Target, an MmcQ-like protein from Corynebacterium: MSTPLFDTARARCHDLPGAEKTFPFDGHNADIEVWKVRGKMFAMLTRGVVTLKADPHEAEMLRATHDWIQPGWHMNKRHWISVGDGVFAEGAQYLHDLVTDSYLLVAAGLPRRRRPVDPATFGRDEGG

Starting nanobody: EVQLVESGGGLVQAGGSLRLSCVASGIDVEFTVLAWYRQPPGNERDWVATIEMDRITYADSVKGRFTVSRDNAKNTLYLQMNSLEPEDTATYYCWDLFTEIWGQGTLVTVSS

Folding the sequences together gives this model.
């Protein structure tokens, strides 16, 4: 499905080093689109929202600030947020940055040798 | 810690029925995407069914014979398998999309 929300998220995911688009369940649920880095999910696009990893404290603050950010699918973990198209009130760059932040969080959890980028420095000088 | 524990496997005659259970801990089965997979002896794991919220999808080979259900109070996913065939012989696994955790599996053997 092509929507401005999903197209914006996909464009950023596509540009992130080592990011790969997958459709879980051998593609049988083609409306569940998952982006992974080194086999670990950092974004899920389905049912009109983009679900992203976030630091638990940041996730709580984001949900308190924006009504278009909801708890992710794992309510008990507090590590995931679901972002709706209301994000465009803040601009497409805001979504771009949330996708990047999710990717960097997941990459930081990888063994150092397997990280496609240095999470501490990636995107600092160029805007990410 | 997240765990998925499958049970209910066993030996059954062709045409018979079994119900498998997948008990979850550390995640809430209502608020995730769960799937059943099976691995026939000597083969790769094959997708069987997925539940996302209340949307359930099935592999063509099991449609009409297998039914997925969920008991939120027991934090358990079920697979009701009817009209079993020898080709359904496999180790059955549940899997959670968000944690990417597999259960240990439960063996189903369907004899002729």
């Amino acid at each position: 499905m092509s929507t401005p929300l999903f197209d914006t998220a996909r464009a950023r995911c596509h540009d992130l080093p080592g990011a790969e688009k997958t459709f879980p369940f051998d593609g049988h649920n083609a409306d569940i689109e998952v982006w992974k880095v080194r086999g670990k999910m950092f974004a899920m696009l389905t049912r009109g929202v983009v679900t992203l990893k976030a630091d638990p404290h940041e996730a709580e603050m984001l949900r308190a600030t924006h009504d278009w950010i909801q708890p992710g699918w794992h309510m008990n973990k507090r590590h995931w947020i679901s972002v709706g198209d209301g994000v465009f009130a803040e601009g497409a760059q805001y979504l771009h940055d949330l996708v990047t932040d999710s990717y960097l969080l997941v990459a930081a959890g990888l063994p150092r040798r397997r990280r496609p980028v240095d999470p501490a420095t990636f995107g600092r000088d160029e805007g990410g | 810690e997240v765990q998925l524990v499958e049970s209910g496997g066993g030996l059954v005659q062709a045409g018979g029925s079994l119900r498998l259970s997948c008990v979850a801990s550390g995640i809430d089965v209502e608020f995730t995407v769960l799937a059943w997979y099976r691995q026939p002896p000597g083969n790769e794991r094959d997708w069987v069914a997925t539940i996302e919220m209340d949307r359930i999808t099935y592999a063509d080979s099991v449609k009409g014979r297998f039914t997925v259900s969920r008991d939120n109070a027991k934090n358990t996913l079920y697979l009701q398998m009817n009209s079993l065939e020898p080709e359904d012989t496999a180790t059955y696994y549940c899997w959670d999309l968000f944690t990417e955790i597999w259960g240990q599996g439960t063996l189903v053997t369907v004899s002729s």

The site combined a target loop carrying Phe25, strand residues including Met44 and Thr46, and a helical region around Trp73. All structures and outcomes here were computed, and none came from an assay. Numbering is sequential along each chain rather than by an antibody scheme, and every change was made in the binder.

## Variant 1

Aspartate 28 to asparagine, threonine 57 to asparagine and phenylalanine 98 to alanine together underperformed the starting design in silico. No reliable binding pose emerged. Binder Thr57 had hydrogen-bonded to target Asn29, and Phe98 had rested among target Met41, Met44, Trp73 and Trp80. Removing that ring was a plausible, but unisolated, cause.

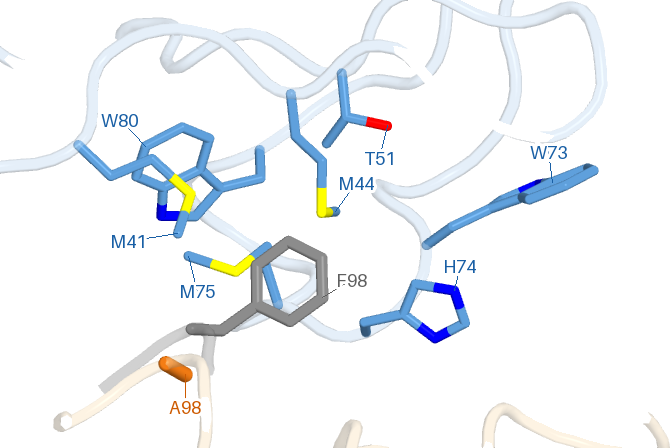
Phenylalanine 98 to alanine near target Met44, Trp73 and Trp80, with the old side chain gray, the new one orange and target residues blue. The close-ups each come from a single predicted structure, whose polar contacts are dashed; some don't hold up in repeat predictions, and the text doesn't count them.

## Variant 2

Threonine 32 to alanine left the prediction essentially unchanged and was not kept. The threonine had only grazed target Trp73, and the alanine brushed target His74, suggesting a peripheral position.

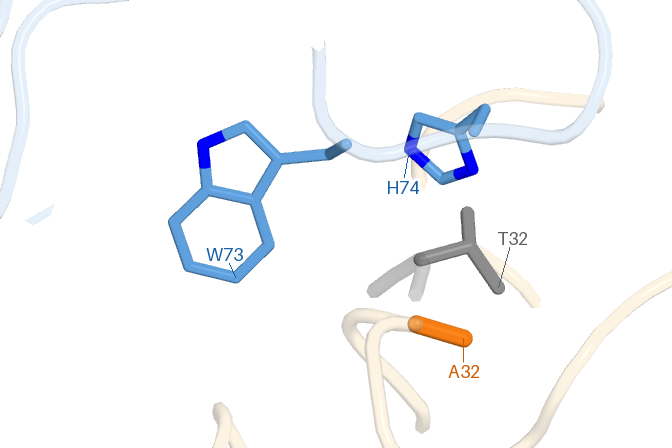
Threonine 32 to alanine beside target Trp73 and His74.

## Variant 3

The combination of arginine 55 to lysine, phenylalanine 98 to leucine and threonine 99 to tyrosine was inferior by the score. It altered both the salt bridge from binder Arg55 to target Asp31 and the packing around binder Phe98. With no dependable pose, the responsible change could not be identified.

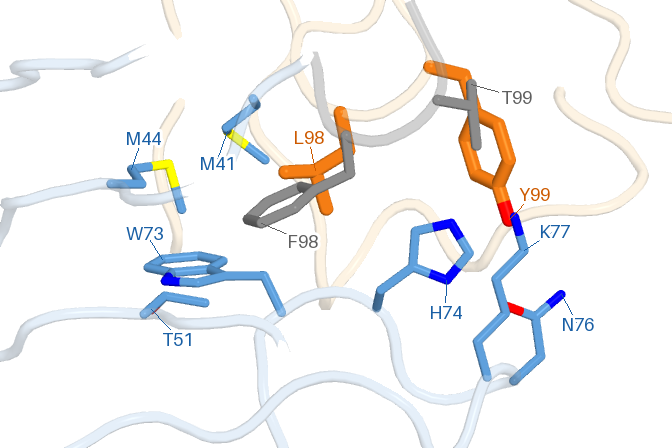
Phenylalanine 98 to leucine and threonine 99 to tyrosine near target Met44, Trp73 and His74.

## Variant 4

Alanine 35 to tryptophan had a strongly negative predicted effect. The alanine's methyl group had sat against target Phe25, and the variant could not be placed confidently. The bulky indole probably took space that the target's ring needed.

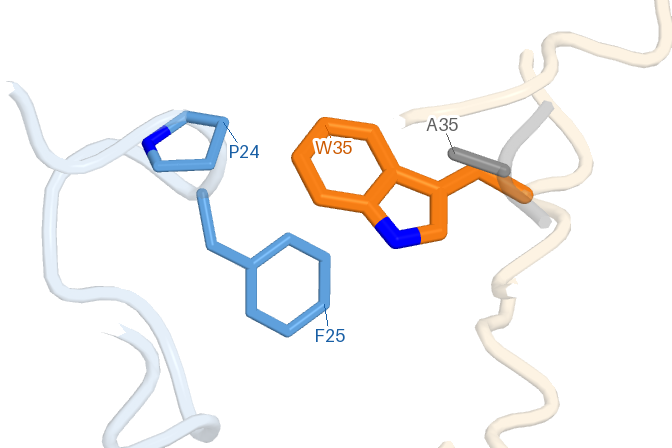
Alanine 35 to tryptophan beside target Pro24 and Phe25.

## Variant 5

With tryptophan 95 to leucine, the design underperformed in silico, and its pose became uncertain. The tryptophan had also lain against target Phe25, and leucine presumably could not replace its broad aromatic face.

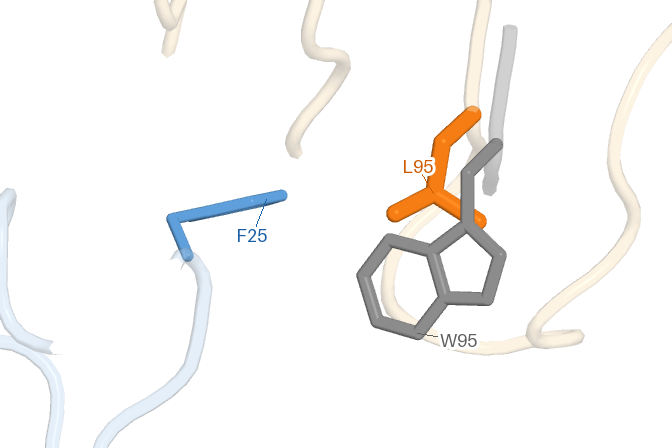
Tryptophan 95 to leucine beside target Phe25.

## Variant 6

Threonine 50 to valine was far superior by the score and became the running best. Valine kept the contact with target Phe25 but gave up a hydrogen bond to target Asn29. Binder Tyr37 gained a hydrogen bond to the target's Pro24 backbone, while binder Trp47 shifted from target His28 to Asp26 and Ala30. Replacing a hydroxyl with a methyl likely gave the target's ring a better nonpolar seat.

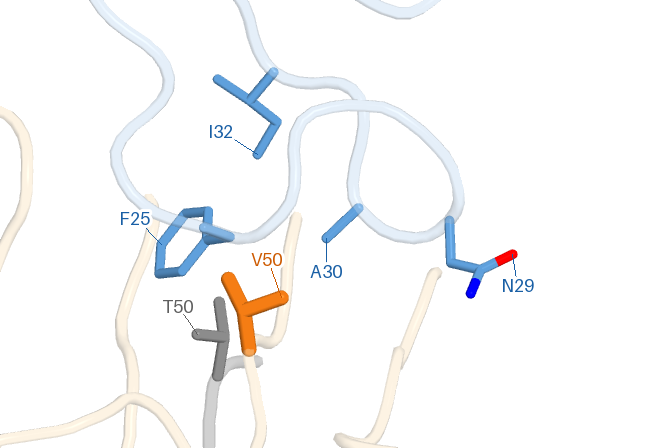
Threonine 50 to valine near target Phe25, Asn29 and Ile32.

## Variant 7

Glutamate 30 to arginine, phenylalanine 98 to leucine and threonine 99 to aspartate jointly outperformed the running best in silico, and all were carried forward. Binder positions 30 and 99 had no persistent target contact before or after, and Leu98 retained only target Met44 from the phenylalanine's broad patch. The contacts did not explain the gain. Leu98 had also appeared in the inferior variant 3, so its value remained unresolved.

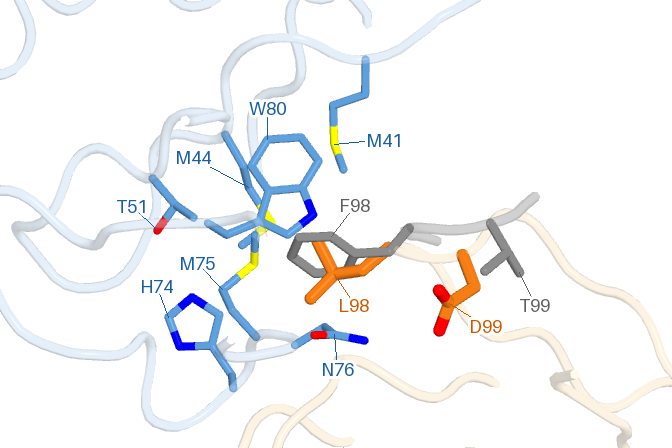
Phenylalanine 98 to leucine and threonine 99 to aspartate near target Met44, His74 and Trp80.

## Variant 8

The predicted effect of methionine 53 to leucine was neutral, so methionine stayed. Both side chains leaned on target Trp73, which apparently accepted either similarly sized nonpolar partner.

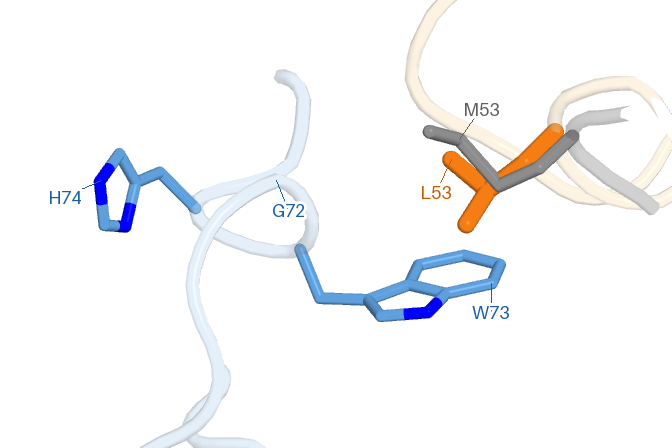
Methionine 53 to leucine beside target Gly72, Trp73 and His74.

## Variant 9

Methionine 53 to phenylalanine, arginine 55 to phenylalanine and leucine 98 to tyrosine made a variant that was far inferior by the score. Binder Phe53 still met target Trp73, and Tyr98 extended to target Met41, Trp73 and His74. Binder Phe55 lay against target Arg47, removing a like-charge pairing but also the salt bridge to target Asp31. Binder Asp46 came near the similarly charged target Asp26. These costs may have outweighed the added packing and a new salt bridge from binder Glu52 to target Arg47.

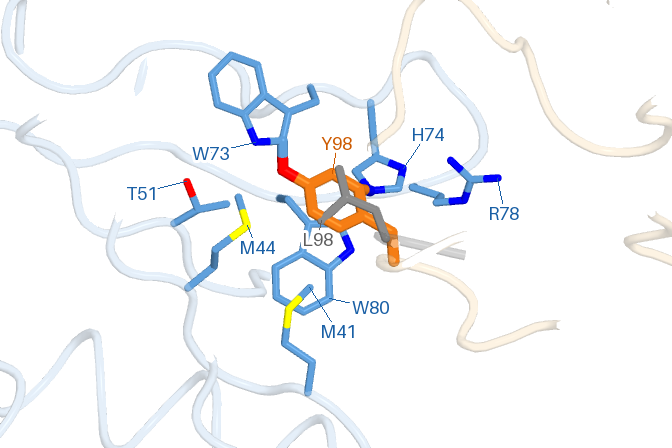
Leucine 98 to tyrosine among target Met41, Met44, Trp73 and His74.

## Variant 10

For threonine 32 to serine, valine 50 to glutamate and threonine 57 to tyrosine, the predicted effect was strongly negative. No credible pose was obtained. Binder Val50 had contacted target Phe25, and Thr57 had lain against target Asn29 and Ala30. Burying a charge beside the target's ring was a likely penalty, though the bulky tyrosine could also have contributed.

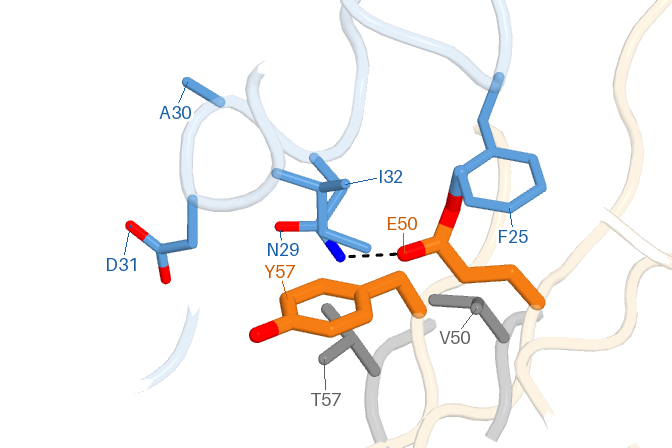
Valine 50 to glutamate and threonine 57 to tyrosine near target Phe25, Asn29 and Ala30.

## Variant 11

Arginine 30 to leucine, valine 50 to methionine and leucine 98 to phenylalanine underperformed as a set in silico. Binder position 30 stayed off the target, Met50 reached target Ile32 as well as Phe25, and Phe98 recovered most of its original patch. Salt bridges formed to target Lys40 and Arg47, but binder Tyr37 lost its packing on target Phe25, and binder Glu52 lost its hydrogen bond to target Thr46. The larger side chains may have unsettled the fit.

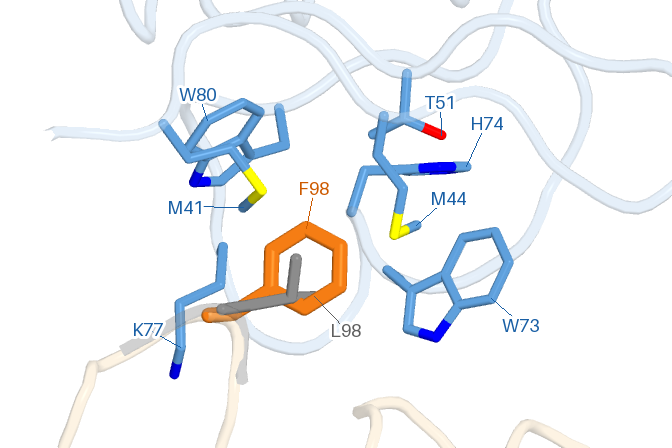
Leucine 98 to phenylalanine among target Met41, Met44, Trp73 and Trp80.

## Variant 12

Glutamate 52 to valine proved inferior by the score. Valine still touched target Ile32, Arg47 and Trp73 but lost the contact and hydrogen bond with target Thr46. The salt bridge from binder Arg55 to target Asp31 also disappeared. This polar spot, beside a positive charge, seemed to suit a carboxylate.

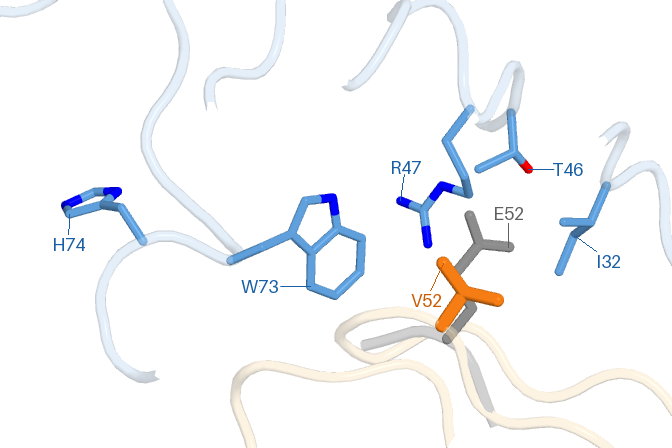
Glutamate 52 to valine near target Thr46, Arg47 and Trp73.

## Variant 13

Valine 33 to isoleucine had a positive predicted effect and produced a new running best. Valine had contacted only target Ile32, whereas isoleucine also reached target Met44 and Trp73. Binder Leu98 gained contact with target Trp80, while binder Glu52 left target Ile32. The extra carbon probably filled a nonpolar gap.

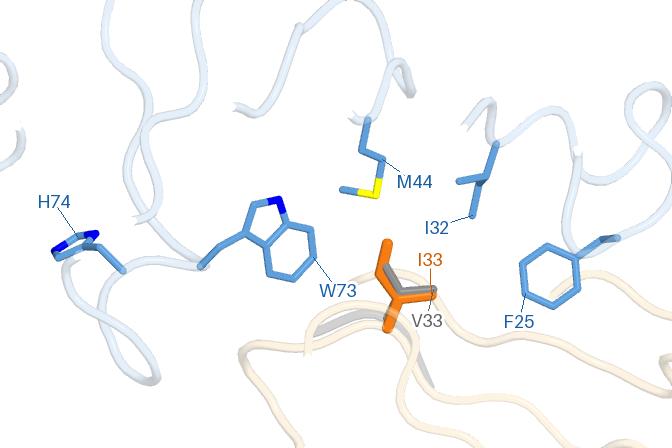
Valine 33 to isoleucine among target Ile32, Met44 and Trp73.

## Variant 14

Phenylalanine 31 to tyrosine performed about equally in silico and was not adopted. Both rings rested on target Gly72 and Met75, and both backbones hydrogen-bonded to target Asn76. Tyrosine's added packing on that asparagine brought no evident benefit.

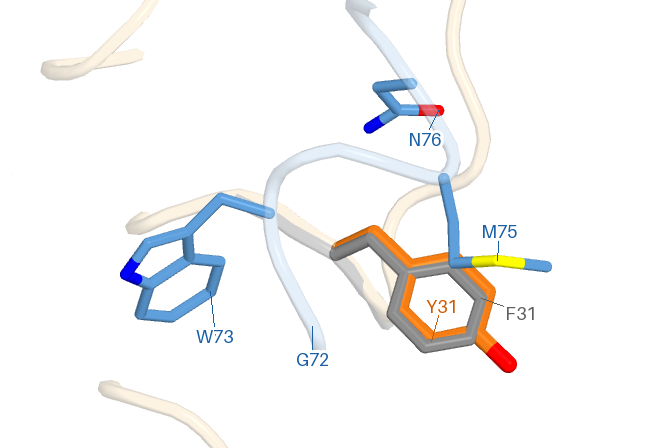
Phenylalanine 31 to tyrosine near target Gly72, Met75 and Asn76.

## Variant 15

The predicted effect of aspartate 28 to glutamate was negative. The backbone hydrogen bond to target Asn76 survived, but binder Phe31 lost contact with target Gly72, and binder Glu52 regained target Ile32. The shorter aspartate may have supported the shape of CDR1, although the contacts offered only indirect evidence.

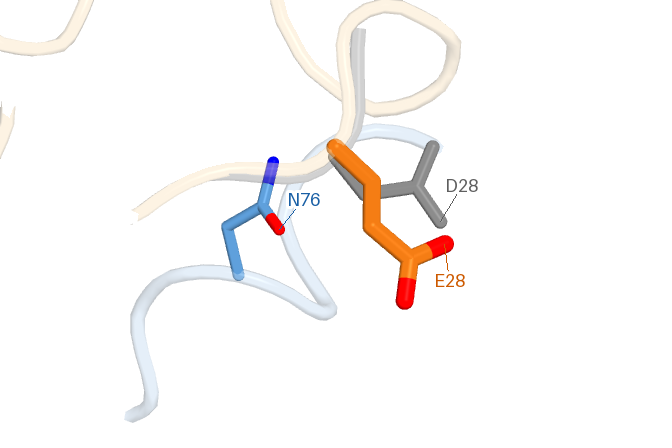
Aspartate 28 to glutamate beside target Asn76.

## Variant 16

Glutamate 52 to threonine underperformed by a wide margin in silico. Threonine kept target Trp73 but lost target Thr46 and Arg47. Binder Ile27 and Asp28 also let go of target Asn76, and binder Phe31 of target Gly72, despite new contacts from binder Ile27 and Trp47. Since valine had also fared poorly, the position appeared to need glutamate's reach and charge, with a hydroxyl being insufficient.

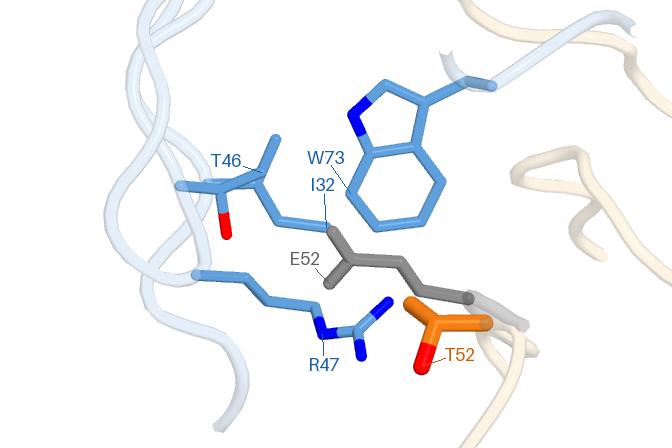
Glutamate 52 to threonine near target Thr46, Arg47 and Trp73.

## The overall best design

Variant 13 was best overall, with a confidently modelled interface, and was far superior to the start by the score. It carried Arg30, Ile33, Val50, Leu98 and Asp99.

Final nanobody: EVQLVESGGGLVQAGGSLRLSCVASGIDVRFTILAWYRQPPGNERDWVAVIEMDRITYADSVKGRFTVSRDNAKNTLYLQMNSLEPEDTATYYCWDLLDEIWGQGTLVTVSS

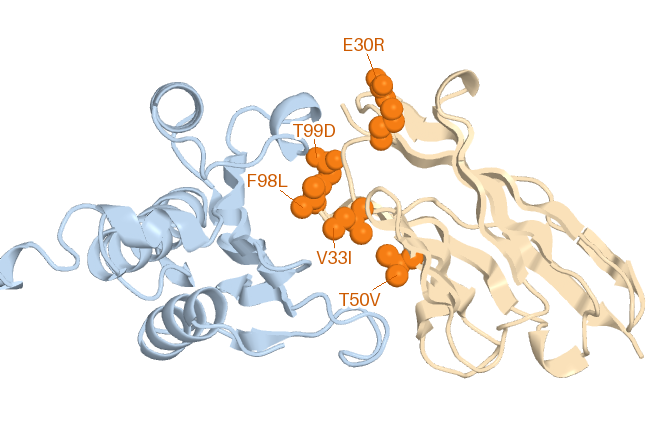
The whole final complex, with the target pale blue, the binder pale orange and side chains differing from the start as orange spheres.

## What the predictions favored

The predictions favored a close, largely nonpolar pocket for target Phe25, with a small residue at binder position 35, valine at 50 and tryptophan at 95, supported by binder Tyr37, Trp47 and Leu97. Around target Met44 and Trp73, they favored isoleucine at binder position 33 and accepted methionine or leucine at 53. Binder Leu98 completed this patch, though it was never tested alone.

The favored polar contacts were binder Glu52 with target Thr46, and the backbones of binder Asp28 and Phe31 with target Asn76. The final model also paired binder Asp54 with target Arg47 and binder Asp99 with target Lys77, without isolating their contributions.

The clearest changes to avoid in the binder were bulk at position 35, loss of the ring at 95, short uncharged residues at 52 and a longer acid at 28. Charge at 50 and aromatics at 98 were suspect only from combined changes. Added contacts alone did not reliably improve predicted binding.